# Nanobody mutations against a cyanobacterial HTH merR-type domain protein

Target, an HTH merR-type domain-containing protein from Cyanophyceae: MAPQVIQANGHTLQELAWRLSTVRRKRVPIRTLRWWIEQLHMEPNEYGLYDDSDLALLISLVLFLKRCRSVAKFKTLLLQELETHAP

Starting nanobody (both chains are numbered sequentially): EVQLQASGGGFVQPGGSLRLSCAASGYDLSDLTVGWFRQAPGKEREFVSAISSSGSGTTYYADSVKGRFTISRDNSKNTVYLQMNSLRAEDTATYYCAPAFFMRGYWFSILFGYWGQGTQVTVSS

Predicted starting complex, target first:
Amino acid sequence: MAPQVIQANGHTLQELAWRLSTVRRKRVPIRTLRWWIEQLHMEPNEYGLYDDSDLALLISLVLFLKRCRSVAKFKTLLLQELETHAP
Amino acid sequence: EVQLQASGGGFVQPGGSLRLSCAASGYDLSDLTVGWFRQAPGKEREFVSAISSSGSGTTYYADSVKGRFTISRDNSKNTVYLQMNSLRAEDTATYYCAPAFFMRGYWFSILFGYWGQGTQVTVSS
């Protein structure tokens, strides 16, 4: 009962870090993940969990960083896409 | 290095069908939310369909393609497919697959040539 309720509503930081480490092919430390979350202004739900959309955004960041090592550049491009396609 | 390679485009008549494939090198597609986007000459890139990385693989479609297109994932082949039925002239475009995310009510990808190349679909009578 209790574990199903916790898992049904999203991802913990530990699960995010594990999933991102797989995509990155290198460990993602929790402090790095917290910093990325802060830079992207991501908010967890009331249980401290992040949803699939949050994970997808972080995966996009990880893949971008493999080619361009700048979170600031990613944020700039993200804002441009949002302004163009989601006024 | 991770690349998503789109393939399967071609020339078809209206009402025809095509199946696009999106294959990855370098890691497991089951870890990604994958989206299909398309761009016709002189038009902005638009969202077509997405399949989430969650275990059941939730699917999403643009209104213009609902009921005609089906996205799917085959983990044994590390491939995402877009089955396109009942094709129309307005479906003519270059189709791209890429990691995708949903934000502020819209589907996005950041395409810089890093995620792969597109495949041309031309629907003409």

Nothing here is measured: all structures and binding effects are computational predictions.

## p.Asp31Ala

The nanobody's Asp31, in CDR1, grazes the target's Thr22, Val23 and Ile59. Does p.Asp31Ala gain or lose affinity against the reference, the best design so far and the parent of each mutant?

Prediction: It loses affinity. Ala31 still brushes Val23 and Ile59, but the nanobody's Glu1 and Arg45 lose their salt bridges to the target's Arg67 and Glu81. The acid may have suited a surface that includes the target's Arg19.

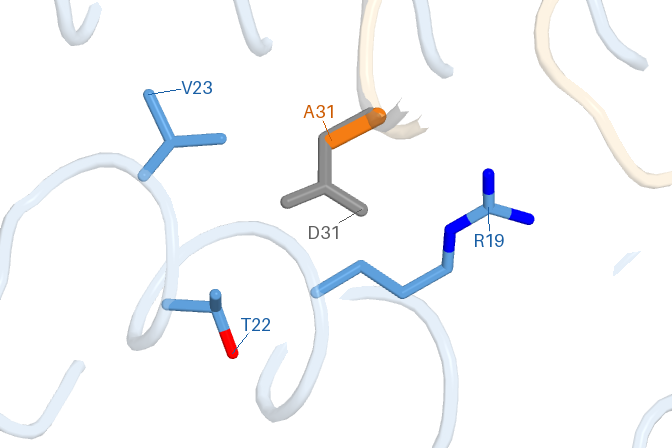
p.Asp31Ala near the target's Arg19, Thr22 and Val23, with the old side chain gray, the new one orange and the target blue. In every panel, a dashed line is a polar contact in that particular model; only those that persist from model to model count as bonds in the text.

## p.Ile110Val

Ile110, in the nanobody's CDR3, rests against the target's Phe74 and Leu77. Which binds more tightly, p.Ile110Val or the reference?

Prediction: Neither; they look equivalent, and the reference stays. The shorter Val110 gives up both contacts and only skims the target's Phe64. The contacts do not explain why this costs so little.

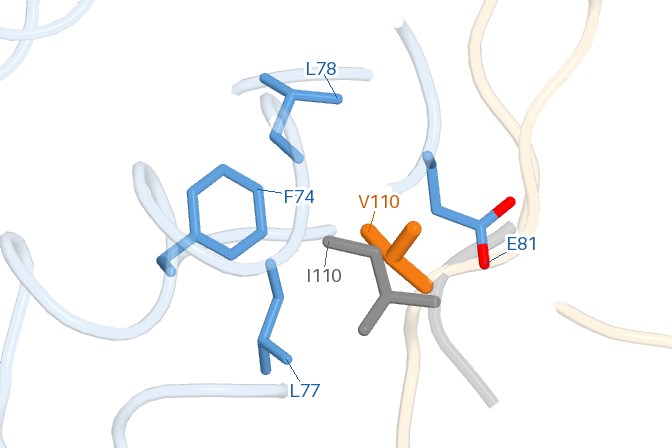
p.Ile110Val with the target's Phe74, Leu77, Leu78 and Glu81.

## p.Ile110Phe

The same isoleucine, against the target's Phe74 and Leu77, now becomes aromatic. Briefly: p.Ile110Phe and binding?

Prediction: Impairs it greatly. Phe110 keeps Phe74 but loses Leu77. A broad, rigid ring probably fits this hydrophobic patch less well than a branched aliphatic chain.

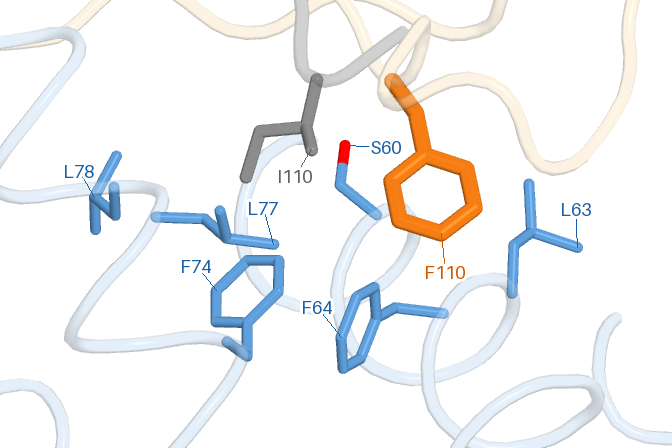
p.Ile110Phe among the target's Leu63, Phe64, Phe74 and Leu77.

## p.Thr33Lys

Thr33, in CDR1, lies against the target's Ala56. Assume p.Thr33Lys is introduced: is binding expected to drop?

Prediction: Yes, steeply. The mutant cannot be placed reliably on the target, so its contacts are unknown. A long, charged chain may find neither room nor a partner where threonine meets a small nonpolar residue.

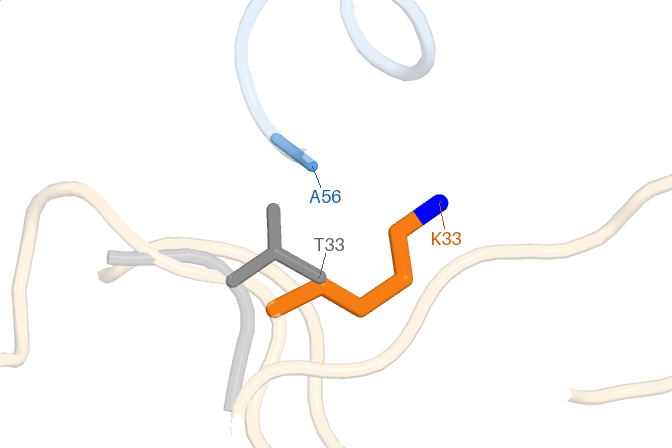
p.Thr33Lys beside the target's Ala56.

## p.Ser109Val

Ser109, in CDR3, makes only glancing contact with the target's Glu81. Does p.Ser109Val gain or lose affinity?

Prediction: It loses a great deal. Val109 is just as peripheral, but the nanobody's Met103 and Tyr106 come away from the target's Leu78 and Ala86. Branching at this position may distort the loop that presents them.

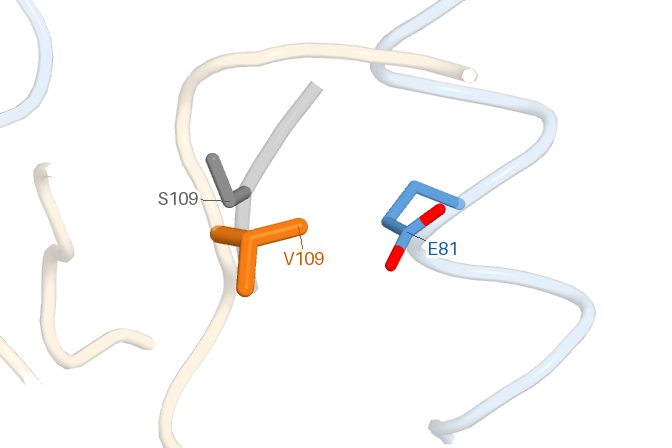
p.Ser109Val beside the target's Glu81.

## p.Pro99Ala

Pro99, at the base of CDR3, presses against the target's Leu63. Which binds more tightly, p.Pro99Ala or the reference?

Prediction: The reference, by far. No dependable binding arrangement emerges for the mutant. Proline offers a nonpolar ring and restrains the backbone, so alanine may both weaken the contact and loosen CDR3.

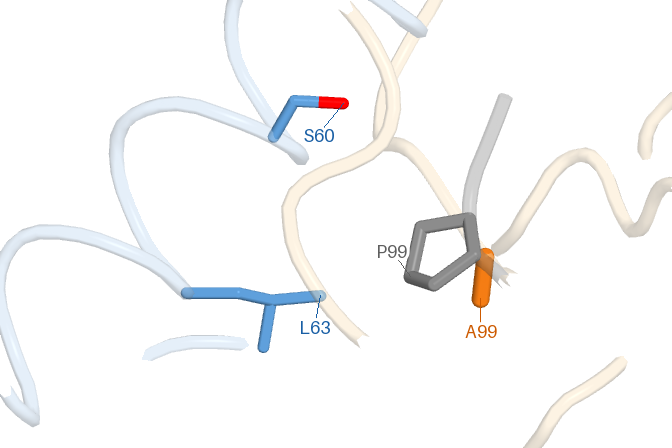
p.Pro99Ala, overlaid on the reference's pose, with the target's Ser60 and Leu63.

## p.Asp31Phe

The nanobody's Asp31, lightly touching the target's Thr22, Val23 and Ile59, becomes a large hydrophobic residue. Briefly: p.Asp31Phe and binding?

Prediction: Impairs it. Phe31 does settle against the target's Arg19 and Thr22, and CDR3 gains hydrophobic contacts, but the two salt bridges lost with alanine disappear again. Extra packing apparently does not make up for removing the acid.

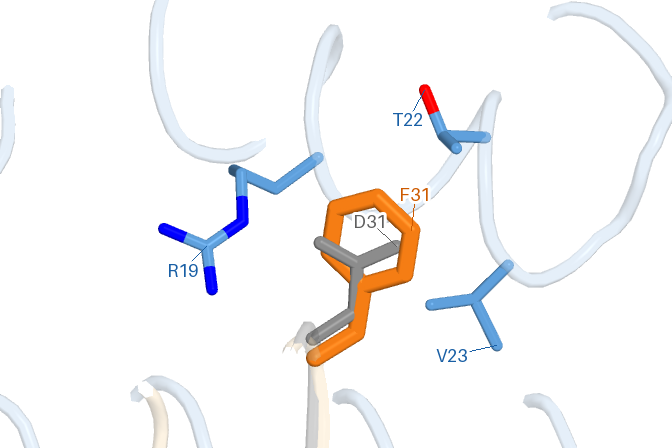
p.Asp31Phe with the target's Arg19, Thr22 and Val23.

## p.Asp31Lys

Here the charge of Asp31 is reversed, at the edge of the target's Thr22, Val23 and Ile59. With p.Asp31Lys, is binding expected to drop?

Prediction: Yes, sharply. The mutant's position on the target is uncertain. Repulsion from the target's Arg19 would fit the series: negative does best, neutral worse and positive worst.

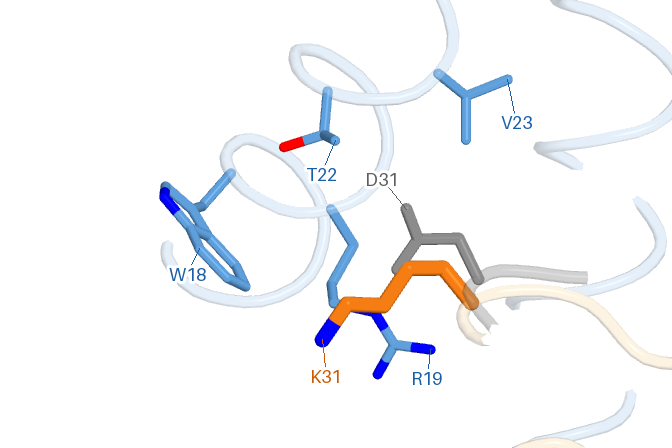
p.Asp31Lys, overlaid on the reference's pose, near the target's Trp18, Arg19, Thr22 and Val23.

## p.Ser53Met

The nanobody's Ser53, in CDR2, hydrogen-bonds to the target's Arg19. Does p.Ser53Met gain or lose affinity?

Prediction: It gains affinity and becomes the reference. Met53 gives up the hydrogen bond and reaches the target's Leu55, Ala56 and Ile59, while the nanobody's Tyr106 gains a hydrogen bond to the target's Glu81. Covering a nonpolar helix face with a flexible hydrophobic chain is probably worth more than the lost polar contact.

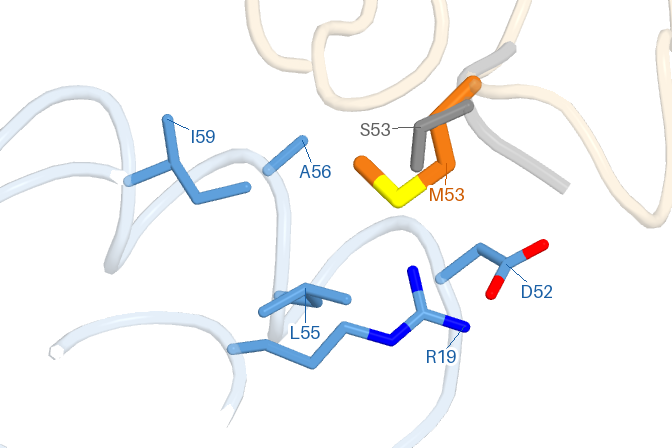
p.Ser53Met with the target's Arg19, Leu55, Ala56 and Ile59.

## p.Met103Arg

In the reference, now carrying Met53, CDR3's Met103 leans on the target's Leu78. Which binds more tightly, p.Met103Arg or the reference?

Prediction: The reference, by a wide margin. Arg103 leaves Leu78, instead touching the target's Leu57, hydrogen-bonding to its Ser53 and forming a salt bridge with its Asp54. The nanobody's Tyr106 also loses the target's Glu81. The new polar bonds probably cannot repay the cost of putting a charge among leucines.

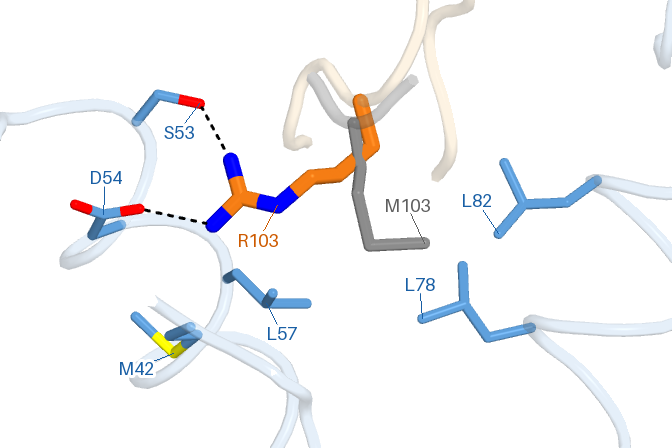
p.Met103Arg with the target's Ser53, Asp54, Leu57 and Leu78.

## p.Ile110Val with Met53 present

In the current reference, the nanobody's Ile110 sits against the target's Ser60 and Leu63. Briefly: p.Ile110Val and binding in this setting?

Prediction: Impairs it severely. Val110 keeps both partners, yet the nanobody's Gly26, Tyr27 and Met53 lose contact with the target's Arg25, Leu63 and Leu55, respectively. The same mutation looked neutral earlier, so the value of isoleucine's extra carbon seems to depend on how the loop is seated.

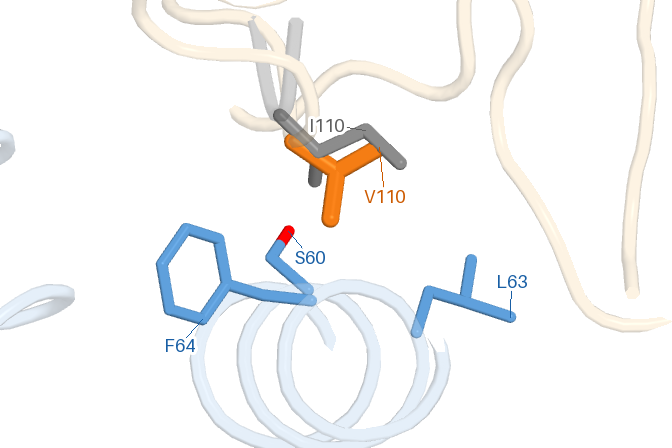
p.Ile110Val with the target's Ser60, Leu63 and Phe64.

## p.Ser54Gly

The nanobody's Ser54, in CDR2, has no lasting contact with the target. Assume p.Ser54Gly is introduced: is binding expected to drop?

Prediction: Yes, it drops. Gly54 makes no stable contact either, but the nanobody's nearby Ser56 loses its hydrogen bond to the target's Asp52. Glycine may make CDR2 too flexible to hold that bond.

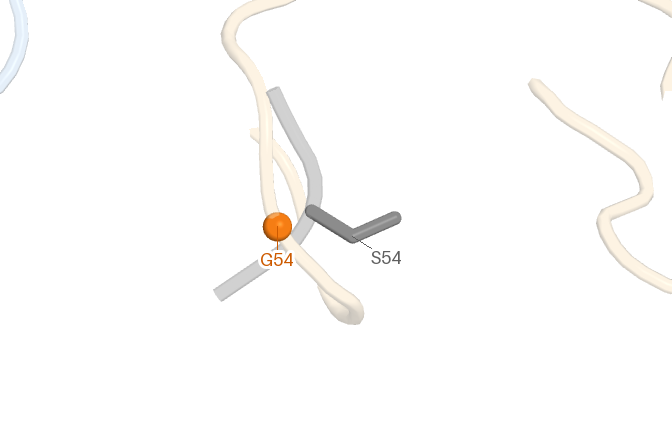
p.Ser54Gly, with no target residue near enough to be drawn.

## p.Leu32Ala

Leu32, in CDR1, just reaches the target's Ile59 and Leu63. Does p.Leu32Ala gain or lose affinity?

Prediction: It loses affinity. Ala32 only grazes Ile59. The nanobody's Asp31 gains a salt bridge with the target's Arg19, but Met53 slips off the target's Leu55 and Ala56. Leucine's bulk may support the neighboring hydrophobic contacts.

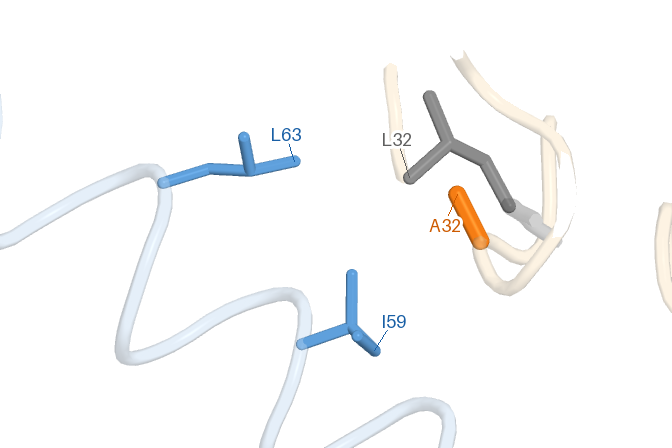
p.Leu32Ala with the target's Ile59 and Leu63.

## p.Phe112Gln

Phe112, in CDR3, nestles among the target's Phe64, Phe74, Leu77 and Leu78. Which binds more tightly, p.Phe112Gln or the reference?

Prediction: The reference, by a long way. Gln112 finds no steady partner, and the nanobody repositions, losing hydrogen bonds to the target's Arg25 and Asp52. The ring likely anchors CDR3 in a hydrophobic cluster that offers a polar amide little.

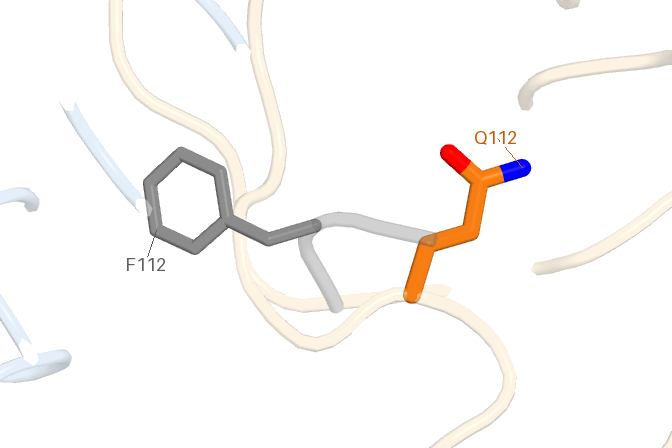
p.Phe112Gln, with the reference overlaid on the new pose and no target residue near enough to be drawn.

## p.Phe108Arg

Phe108, in CDR3, lies across the target's Leu78, Glu81 and Leu82. Briefly: p.Phe108Arg and binding?

Prediction: Improves it, and this mutant becomes the reference. Arg108 stays against Glu81 and Leu82 and hydrogen-bonds to the backbone of the target's Glu81, Thr84 and His85. The nanobody settles differently, with its Asp31 forming a salt bridge to the target's Arg19. Arginine probably suits this helix end because its stem can pack while its tip donates hydrogen bonds to exposed carbonyls.

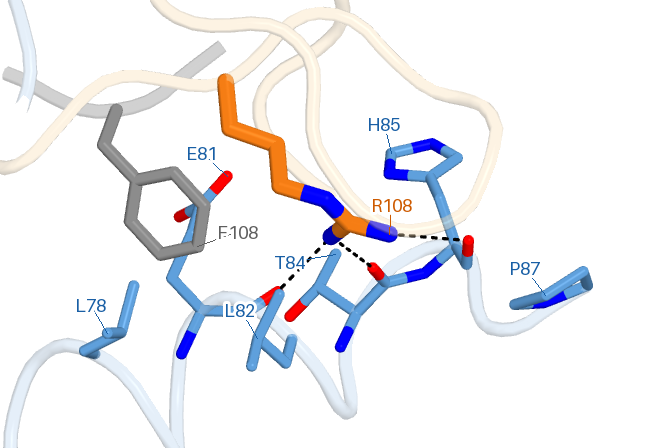
p.Phe108Arg with the target's Glu81, Leu82, Thr84 and His85.

## p.Tyr27Phe

In the reference, now carrying Met53 and Arg108, CDR1's Tyr27 contacts the target's Val23 and Ile59. With p.Tyr27Phe, is binding expected to drop?

Prediction: No, it stays about level, and the reference is kept. Phe27 rests on the target's Leu63 instead. One nonpolar contact seems to substitute for the others, suggesting that the hydroxyl matters little.

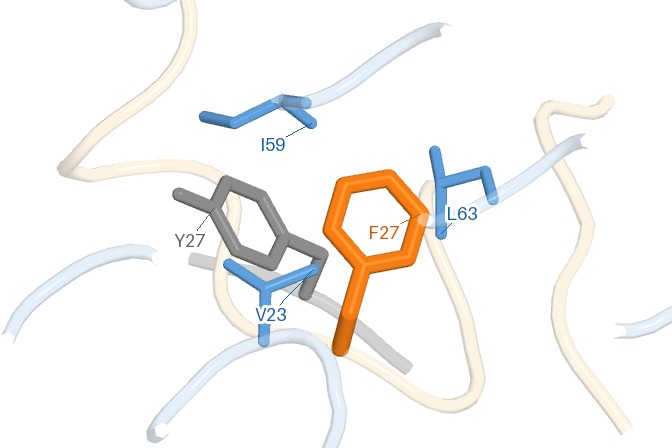
p.Tyr27Phe with the target's Val23, Ile59 and Leu63.

## p.Arg108Leu

The nanobody's Arg108 lies along the target's Glu81 and Leu82 and bonds to the backbone of Glu81, Thr84 and His85. Does p.Arg108Leu gain or lose affinity?

Prediction: It loses heavily. Leu108 retains the packing but none of those hydrogen bonds, and the nanobody moves on the target. Both phenylalanine and leucine trail arginine, which points to the polar tip as the source of its advantage.

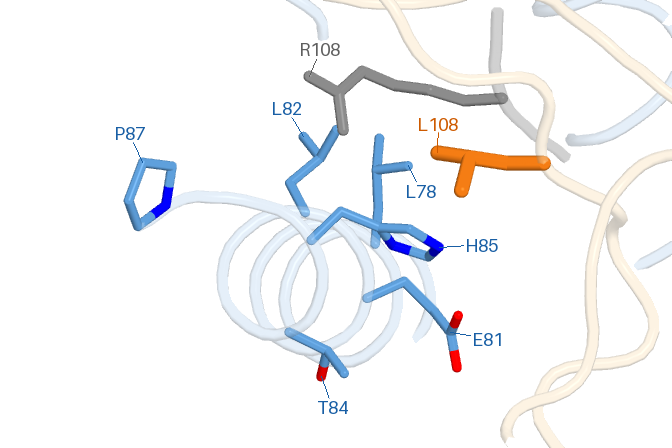
p.Arg108Leu with the target's Glu81, Leu82, Thr84 and His85.

## p.Met103Leu

The nanobody's Met103 now touches both Leu78 and Leu82 of the target. Which binds more tightly, p.Met103Leu or the reference?

Prediction: The reference does. Leu103 keeps both partners, but in CDR1, Asp31 loses its salt bridge to the target's Arg19 and Leu32 leaves the target's Ile59. Hydrophobicity alone seems insufficient; unbranched methionine may adapt better to the space.

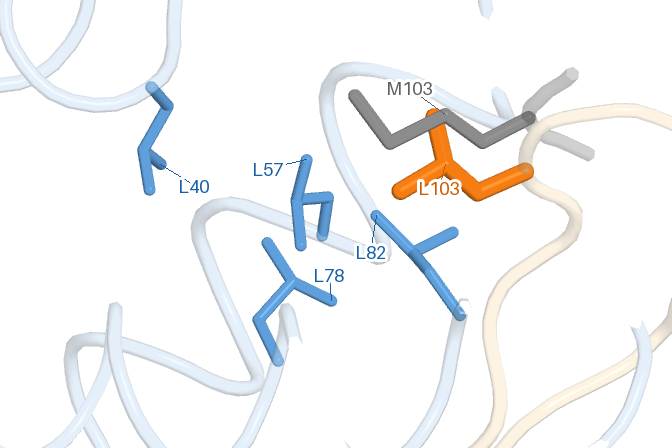
p.Met103Leu with the target's Leu40, Leu57, Leu78 and Leu82.

## The resulting design

The best design is p.Ser53Met + p.Phe108Arg. It is predicted to bind far better than the starting nanobody, with a confidently modelled interface.

Its sequence: EVQLQASGGGFVQPGGSLRLSCAASGYDLSDLTVGWFRQAPGKEREFVSAISMSGSGTTYYADSVKGRFTISRDNSKNTVYLQMNSLRAEDTATYYCAPAFFMRGYWRSILFGYWGQGTQVTVSS

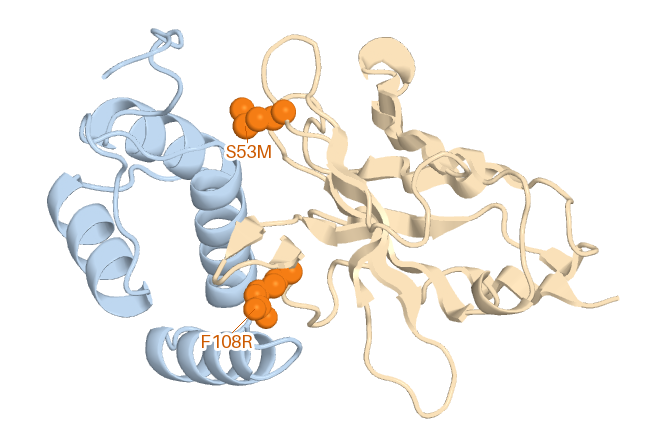
The final complex, with the target pale blue, the nanobody pale orange and the side chains changed from the start as orange spheres.

## What the target wants

The predictions favor hydrophobic coverage of the target's helices, chiefly by CDR3. In the final model, the nanobody's Phe112 meets the target's Leu63 and Phe64, Ile110 meets Phe74, Leu77 and Leu78, and Met103 meets Leu78 and Leu82. Phe101, never mutated, adds contacts with the target's Leu57 and Leu78. Shape matters: the preferred residues are an aromatic at 112, isoleucine at 110 and methionine at 103.

The nanobody's other loops extend this coverage. Met53 reaches the target's His11, Asp52 and Leu55, and Leu32 covers its Ile59. Either tyrosine or phenylalanine serves at the nanobody's position 27.

Charge is favored at particular sites: the nanobody's Asp31 opposite the target's Arg19, and its Arg108 against the backbone of the target's Glu81, Thr84 and His85.

The predictions argue against positive charge at nanobody positions 31, 33 and 103, a polar replacement at 112, a ring at 110 and trimming Leu32. They also favor retaining Pro99, Ser54 and Ser109, which probably help shape the loops. Added contacts alone are a poor guide, since a mutation can gain them locally while the wider interface loses others.